# Substitutions in a minibinder against an OsmC family peroxiredoxin

Target, an OsmC family peroxiredoxin from the TACK group: MEGCHVQKVPLKVVARLDEKGAIASAGPFELRSSLPKALGGLGGVELPAHPHLFLAGIANCCADILIYVAKRKGIAIDRRAVTATMEAELDVGALVEGRVPITLENMKITIEVKGVDPRTAEELAREAAEYCPLTITVLKPCKIEIKASTA

Starting minibinder: QDLYVDFDANRRRARRARADGLDRAPFIVVLGDGDRNTVIIAFVPASLELARASDRELRDLARRIARRAQ

This is the structural model for those sequences.
């Protein structure tokens, strides 16, 4: 059977280190983060901790997608009336002590929406979370291929 | 602050996540405060216990989730 030619957009982020932490290049843009202070970094002091960048992607996506979903439904919402907060817990002590592997735990996204009733707020937030591929990726077991190179 | 929880919808989310082979399911709680609504989507284990939970058990879970958000 002839396969369908499906075009997917590749995404690539390249990280390098400097004296303060990591610099991730996403095309022409740079994002900076560092290890938590307990691990000798500047995360939470001068730079975001690495998990902040992970959570920010999900929070930003959910907030923007909510506005997109509302527009499609003919519901007027001021962009400034939406706030998304992504939370998680990380046992930094376990990382310091080498008690690994550990994961982010108790992940939760909170979406505040002004100017609509509770039923509408729930519907918009649910649809935003379901349409955001970052949210679904976190919910699924996924395979990450790990390769080492000595180049 | 008013607490709104759709118990049947949350049980369905757990069942759906299990059927789809997901480890976690969204559990949704809404807090109302005047014209402001805060929607909390917590990603909890997609267990059979959650899919079968009574309304009281789900309300207790919702209260715990809401407390941690505040």
């Amino acid at each position: 059977m002839e396969g369908c030619h499906v075009q997917k957009v590749p995404l690539k982020v390249v990280a390098r280190l400097d004296e303060k932490g990591a610099i991730a290049s996403a095309g022409p843009f740079e994002l900076r983060s560092s290890l938590p202070k307990a691990l000798g970094g500047l995360g939470g002091v001068e730079l975001p901790a690495h998990p902040h960048l992970f959570l920010a992607g999900i929070a930003n996506c959910c907030a923007d997608i909510l506005i997109y979903v509302a527009k499609r439904k003919g519901i007027a919402i001021d962009r400034r009336a939406v706030t998304a907060t992504m939370e998680a817990e990380l046992d930094v002590g376990a990382l310091v002590e080498g008690r690994v592997p550990i994961t982010l735990e108790n992940m939760k996204i909170t979406i505040e929406v002004k100017g609509v009733d509770p039923r509408t707020a729930e519907e918009l937030a649910r649809e935003a979370a379901e349409y955001c591929p970052l949210t679904i990726t976190v919910l699924k077991p996924c395979k990450i291929e790990i390769k080492a190179s000595t180049a | 602050q008013d607490l709104y929880v759709d118990f049947d919808a949350n049980r369905r989310r757990a069942r759906r996540a299990r059927a789809d082979g997901l480890d976690r399911a969204p559990f949704i709680v809404v807090l109302g405060d005047g014209d402001r609504n805060t929607v909390i989507i917590a990603f909890v284990p997609a267990s059979l216990e959650l899919a079968r939970a009574s309304d009281r058990e789900l309300r207790d879970l919702a209260r715990r989730i809401a407390r941690r958000a505040q």

The site comprises an exposed target strand and its flanking loops, from Met107 to Val116, and a neighbouring helix bearing Pro118, Ala121, Glu122, Ala125 and Arg126. The binder's third strand pairs with this edge through the backbones of Asn37, Val39, Ile41 and Phe43, while Ile28 and Val30 in its second strand rest against the helix. The binder has 70 residues, so all higher numbers belong to the target.

All structures and binding changes here are computational predictions, not observations. Each round modifies the best design so far, called the incumbent.

## Round 1: R13Y/A42Y

R13Y/A42Y is worth a look, because it is predicted to impair binding. Arg13, in the first helix, originally forms a salt bridge with Glu122, and Ala42 grazes Met107 and Lys108. The variant cannot be placed reliably on the target, so the effect of each tyrosine is unresolved.

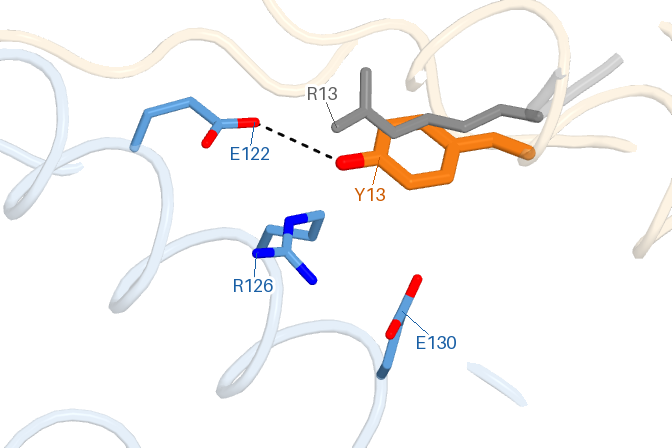
R13Y with target Glu122, Arg126 and Glu130; close-ups show the old side chain in gray, the new in orange and target residues in blue. Here and below, any dashes link polar atoms that lie close in one sampled model; the text follows the consensus of the predictions, so the two can differ.

## Round 2: R13K/L22G/T38V

With R13K/L22G/T38V, binding is expected to stay level with the incumbent. Lys13 lacks the bridge to Glu122, and Gly22 gives up loop packing against Lys140. However, Val38 meets Glu112, Asp20 pairs with Lys140, and Arg24 hydrogen-bonds to Thr103 and Leu104. Gains may offset losses, and the incumbent stays.

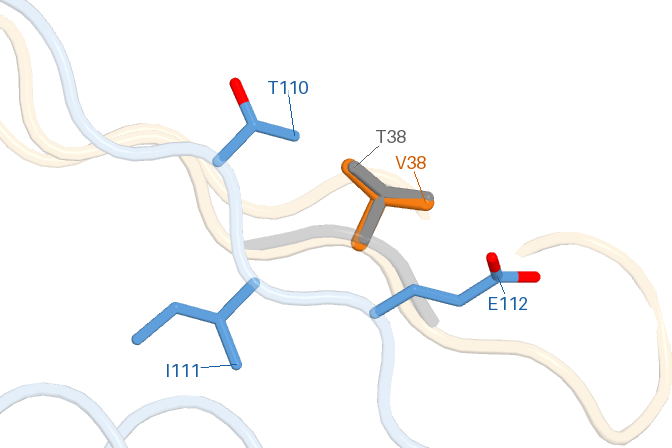
T38V with target Thr110, Ile111 and Glu112.

## Round 3: Y4W/V39F/R68Q

After Y4W/V39F/R68Q, predicted affinity is lower, and no dependable complex emerges. In the incumbent, Tyr4 touches Pro118, Arg68 lies near the like-charged Lys108, and Val39 fits against Ala121, Glu122 and Ala125. Phenylalanine may be too large for that space, though its effect is not isolated.

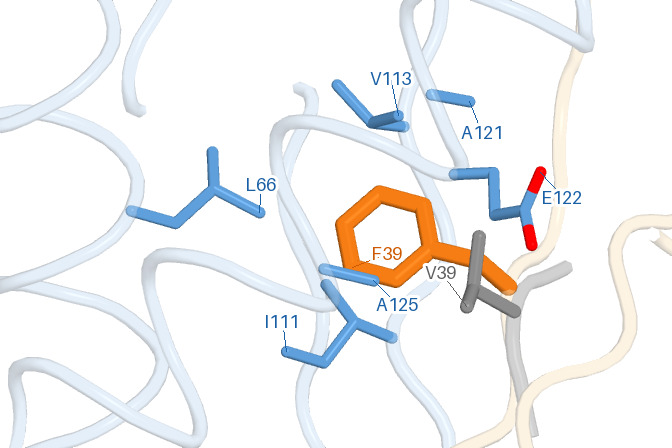
V39F with target Ile111, Ala121, Glu122 and Ala125.

## Round 4: I41M

I41M probably binds more loosely than the incumbent in the model. Ile41 pairs with the Ile109 backbone and contacts Ala125, whereas the methionine variant has no well-defined binding mode. A β-branched side chain may support this strand better than a long, flexible one.

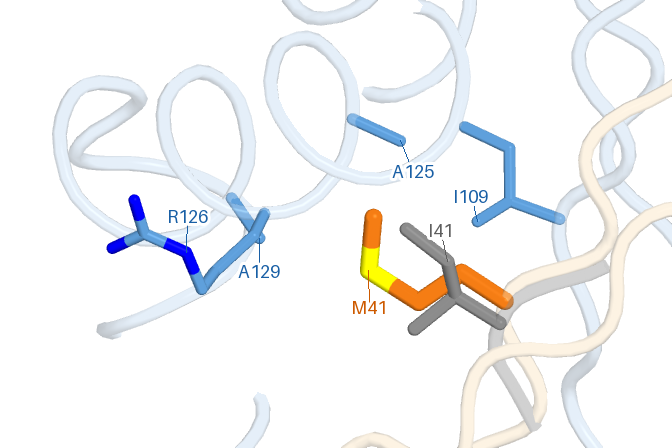
I41M with target Ile109, Ala125, Arg126 and Ala129.

## Round 5: R24Y/I28P/N37H

R24Y/I28P/N37H merits attention, because it weakens predicted binding. Beforehand, Arg24 brushes Leu139, Ile28 lies against Glu122 and Arg126, and Asn37 bonds to Val113 and Val116. The new contacts are uncertain. Proline lacks a backbone amide hydrogen and could disrupt the second strand, but the other substitutions may contribute.

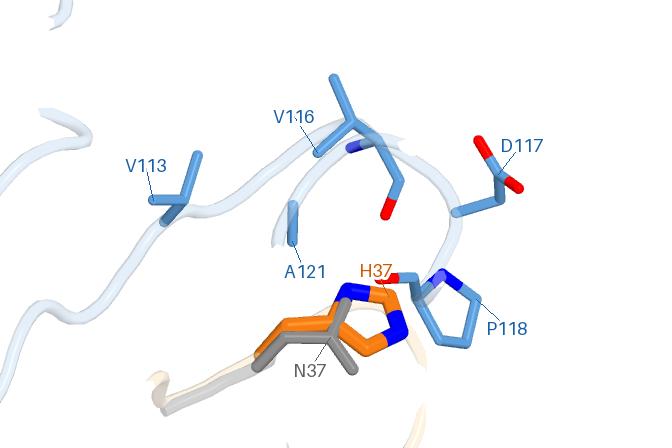
N37H with target Val113, Val116, Pro118 and Ala121.

## Round 6: V30D/R36A/V39Y

With V30D/R36A/V39Y, binding is expected to decrease relative to the incumbent. No trustworthy arrangement is found, but each change has a plausible cost. Aspartate puts negative charge where Val30 meets Pro118 and Glu122, alanine cannot keep the Arg36 bridge to Glu112, and tyrosine adds bulk at position 39.

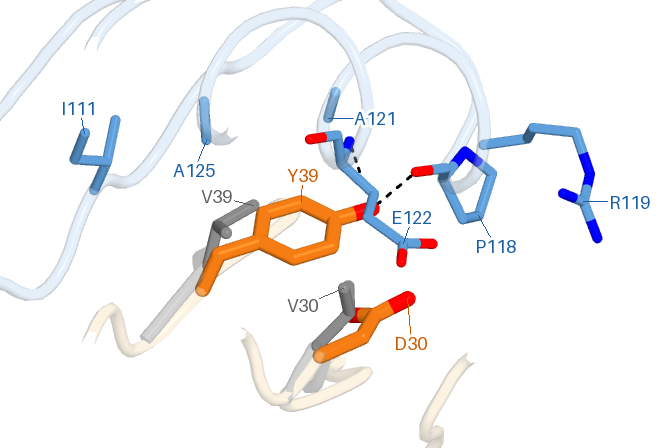
V39Y and V30D with target Pro118, Ala121, Glu122 and Ala125.

## Round 7: I28V/I41T/F43Y

After I28V/I41T/F43Y, computed affinity is lower, and the binder's placement is unclear. Phe43 originally occupies a largely nonpolar patch formed by Ile109, Thr135 and Leu139. Burying hydroxyl groups at positions 41 and 43 may be costly, while Val28 offers less surface to the target helix.

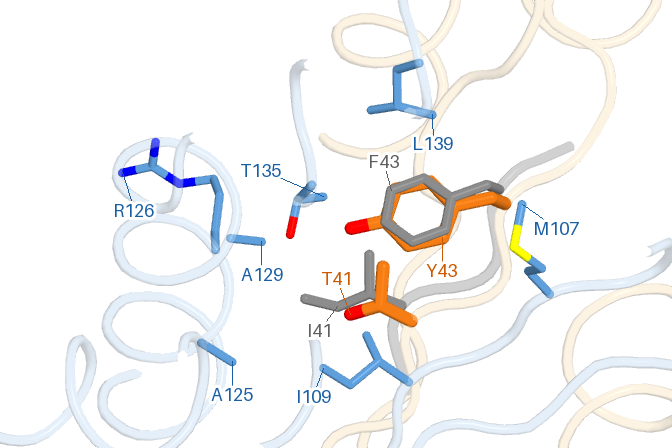
F43Y and I41T with target Ile109, Ala125, Thr135 and Leu139.

## Round 8: V30N/V39W/A69W

V30N/V39W/A69W is modelled as probably looser than the incumbent. It makes the Val30 packing position polar and puts tryptophans at Val39 and at Ala69, which only skims Lys108. Crowding at position 39 would fit rounds 3 and 6, but there is no reliable structure to confirm it.

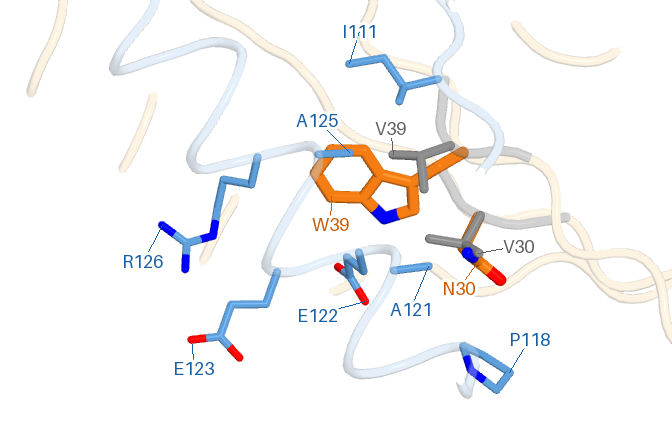
V39W and V30N with target Pro118, Ala121, Glu122 and Ala125.

## Round 9: I28V/V30A/D35W

I28V/V30A/D35W is of interest, because it is predicted to impair binding. Shortening Ile28 and Val30 may thin the packing against the target helix, and tryptophan could disturb the loop where Asp35 bonds to the Gly115 backbone. The variant's contacts are undetermined, and the starting design remains the incumbent.

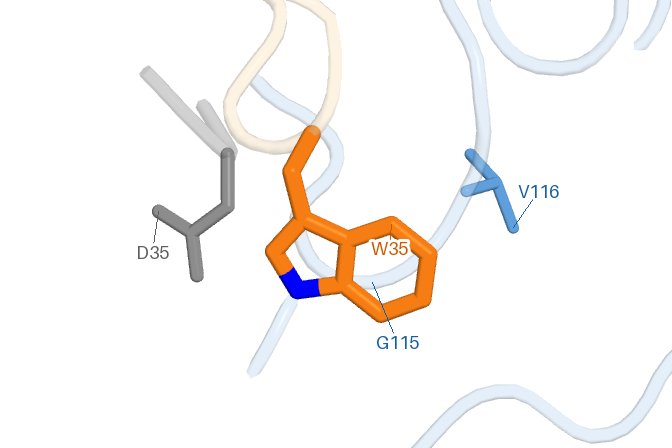
D35W with target Gly115 and Val116.

## Round 10: T38S

With T38S, binding is expected to increase relative to the incumbent. Serine, like threonine, makes only glancing contact with Thr110, Ile111 and Glu112. Along the same strand, Ile40 moves from Lys108 to Thr110, and Phe43 picks up Lys108. These small shifts do not clearly explain the gain. T38S is carried forward.

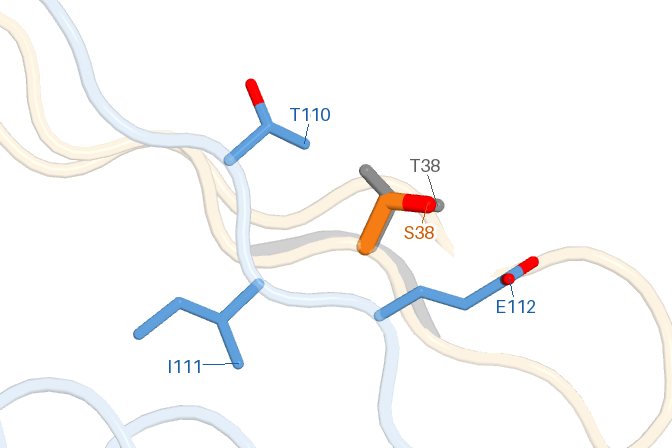
T38S with target Thr110, Ile111 and Glu112.

## Round 11: R13D/A25V/P26V

After R13D/A25V/P26V, predicted affinity is much higher. Arg13 bridges to Glu122 but sits near the positive Arg126; Asp13 instead pairs with Arg126, although it approaches the negative Glu130. Both valines lightly touch Leu139, and Tyr4 gains packing against Arg119 and Glu122.

The charge reversal may suit this helix face, and replacing proline with valine may regularize the second strand. Their contributions cannot be separated, and all three substitutions enter the incumbent.

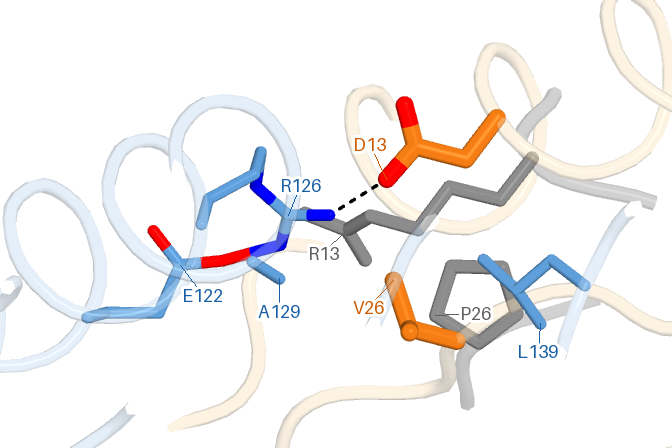
R13D and P26V with target Glu122, Arg126, Ala129 and Leu139.

## Round 12: V26L/V30L/N37K

V26L/V30L/N37K is predicted to bind far more loosely than the incumbent. Leu26 sits more fully against Ala129 and Leu139, but Leu30 loses Glu122, and Lys37 lacks the hydrogen bonds to Val113 and Val116. Tyr4 also loses its helix packing. The longer side chains may pry open this end of the interface.

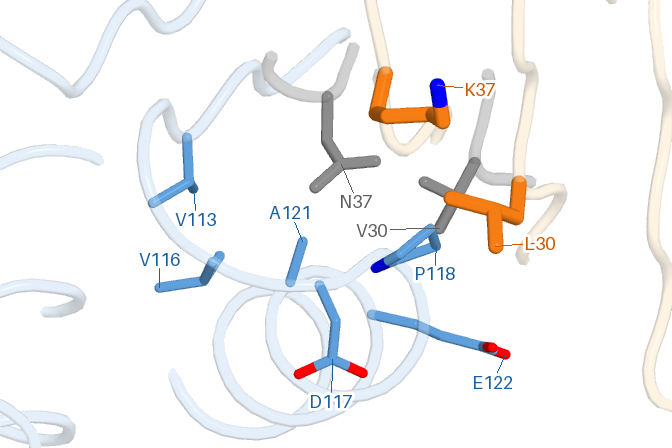
N37K and V30L with target Val113, Val116, Pro118 and Glu122.

## Round 13: D20E

D20E is worth noting, because it leaves predicted binding about the same. Neither acidic side chain engages the target consistently from this first-helix position, which probably explains the tolerance. The substitution is not kept.

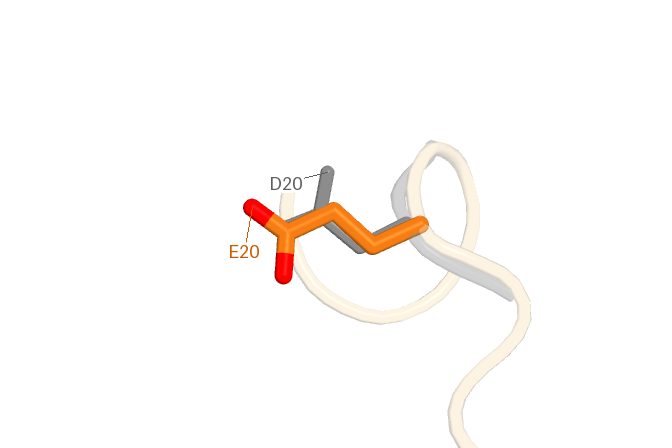
D20E, with no target residue close enough to be drawn.

## Round 14: R36K/N37H

With R36K/N37H, binding is expected to fall below that of the incumbent. Lys36 still touches Lys114, and His37 keeps the bonds to Val113 and Val116, but its packing shifts from Ala121 toward Val116 and Asp117. Asp35 loses its backbone bond to Gly115, suggesting a poorer fit where the third strand begins.

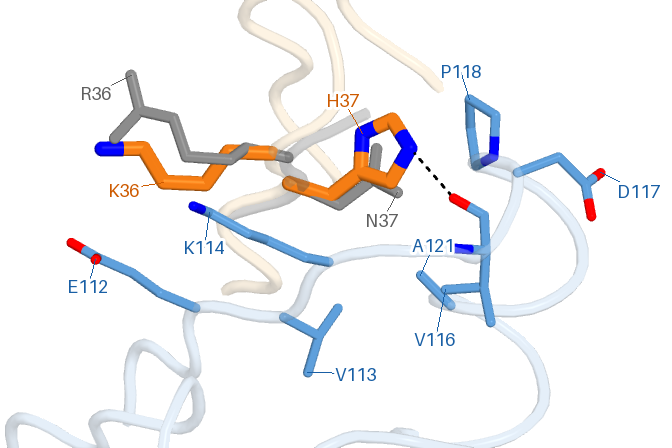
N37H and R36K with target Val113, Lys114, Val116 and Asp117.

## Round 15: I40T/R68D

After I40T/R68D, computed affinity is higher. Ile40 makes only marginal contact with the target strand, whereas Thr40 rests against Lys108 and hydrogen-bonds to Thr110. In the third helix, R68D removes a positive charge near Lys108 and leaves slight contact with Glu87. Either change could suit this polar face, and both are carried forward.

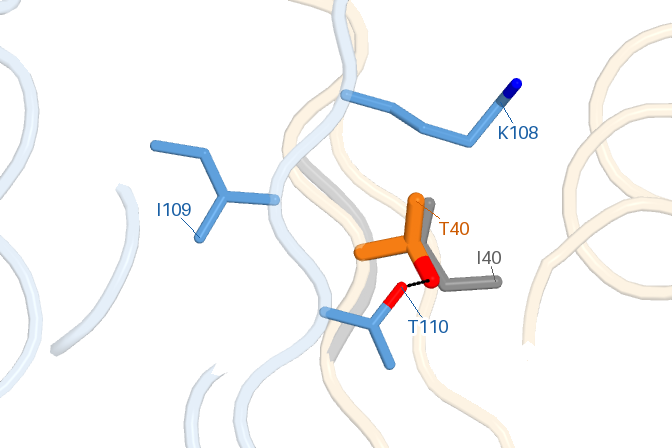
I40T with target Lys108, Ile109 and Thr110.

## Round 16: R36K

R36K is modelled as much looser than the incumbent. Arg36 lies against Lys114, but Lys36 finds no stable partner and the binder shifts. Leu22 and Asp23 gain contacts around Leu139, while Tyr4 loses Arg119 and Glu122, and Asn10 loses its hydrogen bond to Arg126. Since charge is conserved, side-chain shape may be what matters.

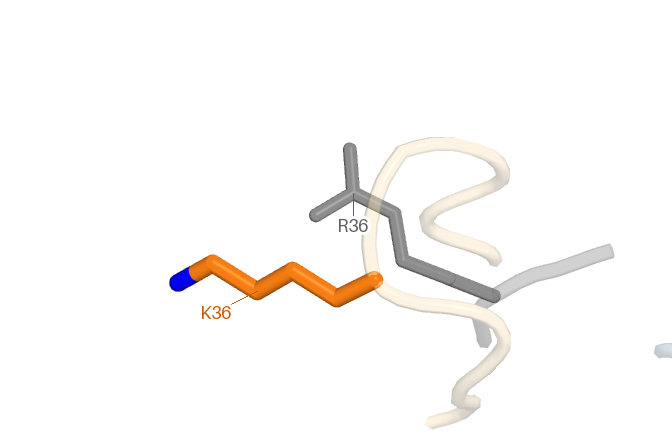
R36K, with the old binder laid onto the new pose and no target residue near enough to draw.

## Round 17: R36Y/N37T

R36Y/N37T deserves a look, because it hardly moves predicted binding. Tyr36 only brushes Val113, and Thr37 preserves the bonds to Val113 and Val116 while giving up packing against Pro118 and Ala121. Neither positive charge at position 36 nor its contact with Lys114 thus appears essential in this combination. The incumbent stays.

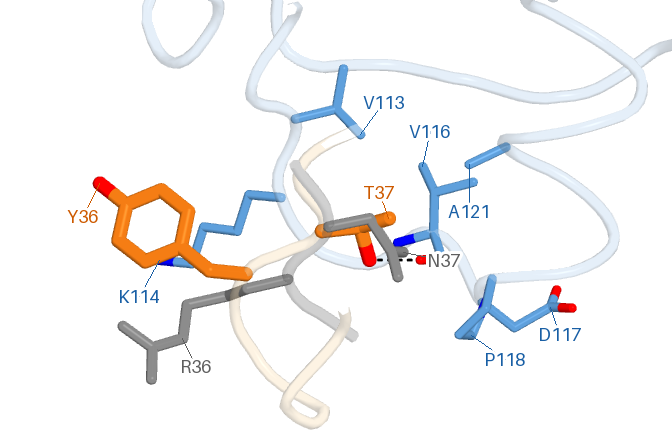
N37T and R36Y with target Val113, Lys114, Val116 and Pro118.

## Round 18: I28H

With I28H, binding is expected to decrease sharply relative to the incumbent. His28 gains a hydrogen bond to Glu122 but loses isoleucine's contact with Ala125. Asn37 also parts from Ala121, and Ser38 loses a hydrogen bond to Glu112 present in the incumbent. The new polar bond apparently cannot replace a close aliphatic fit.

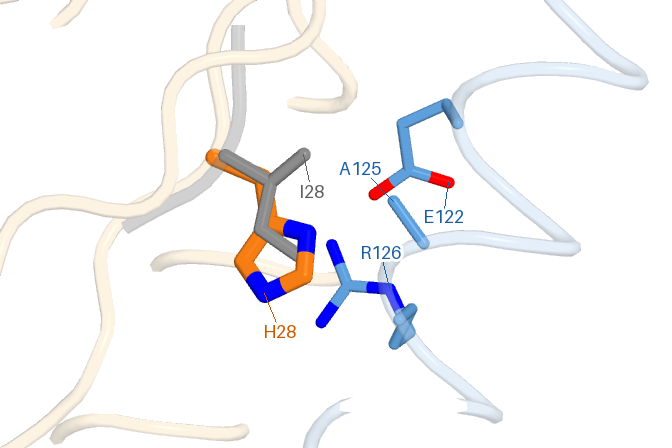
I28H with target Glu122, Ala125 and Arg126.

## Round 19: D2R/R24Q

After D2R/R24Q, predicted affinity is about the same. Position 2 has no persistent target contact with either charge. Gln24 trades arginine's hydrogen bond to Leu104 and salt bridge with Glu105 for faint contacts with Met107, Val138 and Leu139, suggesting that those polar bonds add little. Neither substitution is kept.

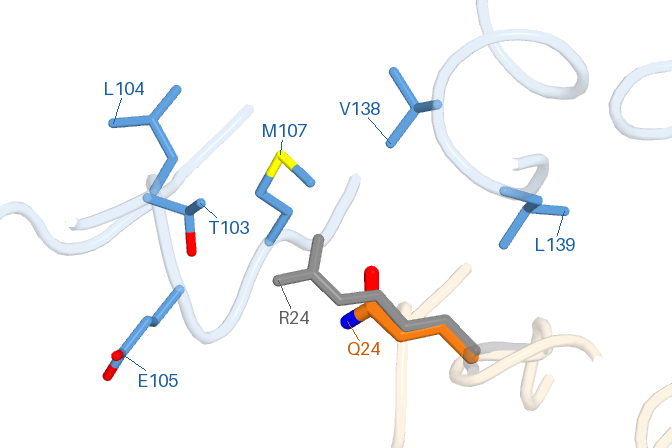
R24Q with target Leu104, Glu105, Met107 and Leu139.

## The final design: R13D/A25V/P26V/T38S/I40T/R68D

The best design overall is the incumbent from round 15: QDLYVDFDANRRDARRARADGLDRVVFIVVLGDGDRNSVTIAFVPASLELARASDRELRDLARRIARDAQ

It combines rounds 10, 11 and 15, has a confidently modelled interface, and is predicted to bind far better than the starting design.

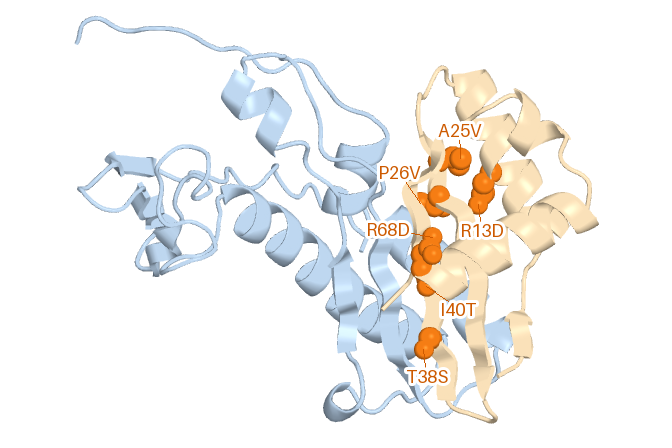
The final complex, with the target in pale blue, the binder in pale orange and side chains that differ from the start as orange spheres.

## What the target wants from a binder

The predictions favor a binder strand that pairs with the target's edge through positions 37, 39, 41 and 43. Compact aliphatic side chains at Ile28, Val30, Val39 and Ile41 cover the target helix, with Tyr4 at its start, while Phe43 and Val26 meet the nonpolar patch around Leu139.

Around this core, the favored residues are small and polar: Asn37 bonding to Val113 and Val116, Ser38 facing Glu112, and Thr40 facing Thr110. Threonine is also tolerated at 37 alongside Tyr36. In the first helix, Asn10 and the acidic Asp13 complement Arg126. Positions 2, 20 and 24 appear less demanding.

The clearest changes to avoid, each tested alone, are histidine at 28, lysine at 36 and methionine at 41. With less certainty, because they occur only in combinations, the predictions also disfavor aromatics at 39, lysine or histidine at 37, proline in the second strand, and more polar side chains at 30, 41 and 43.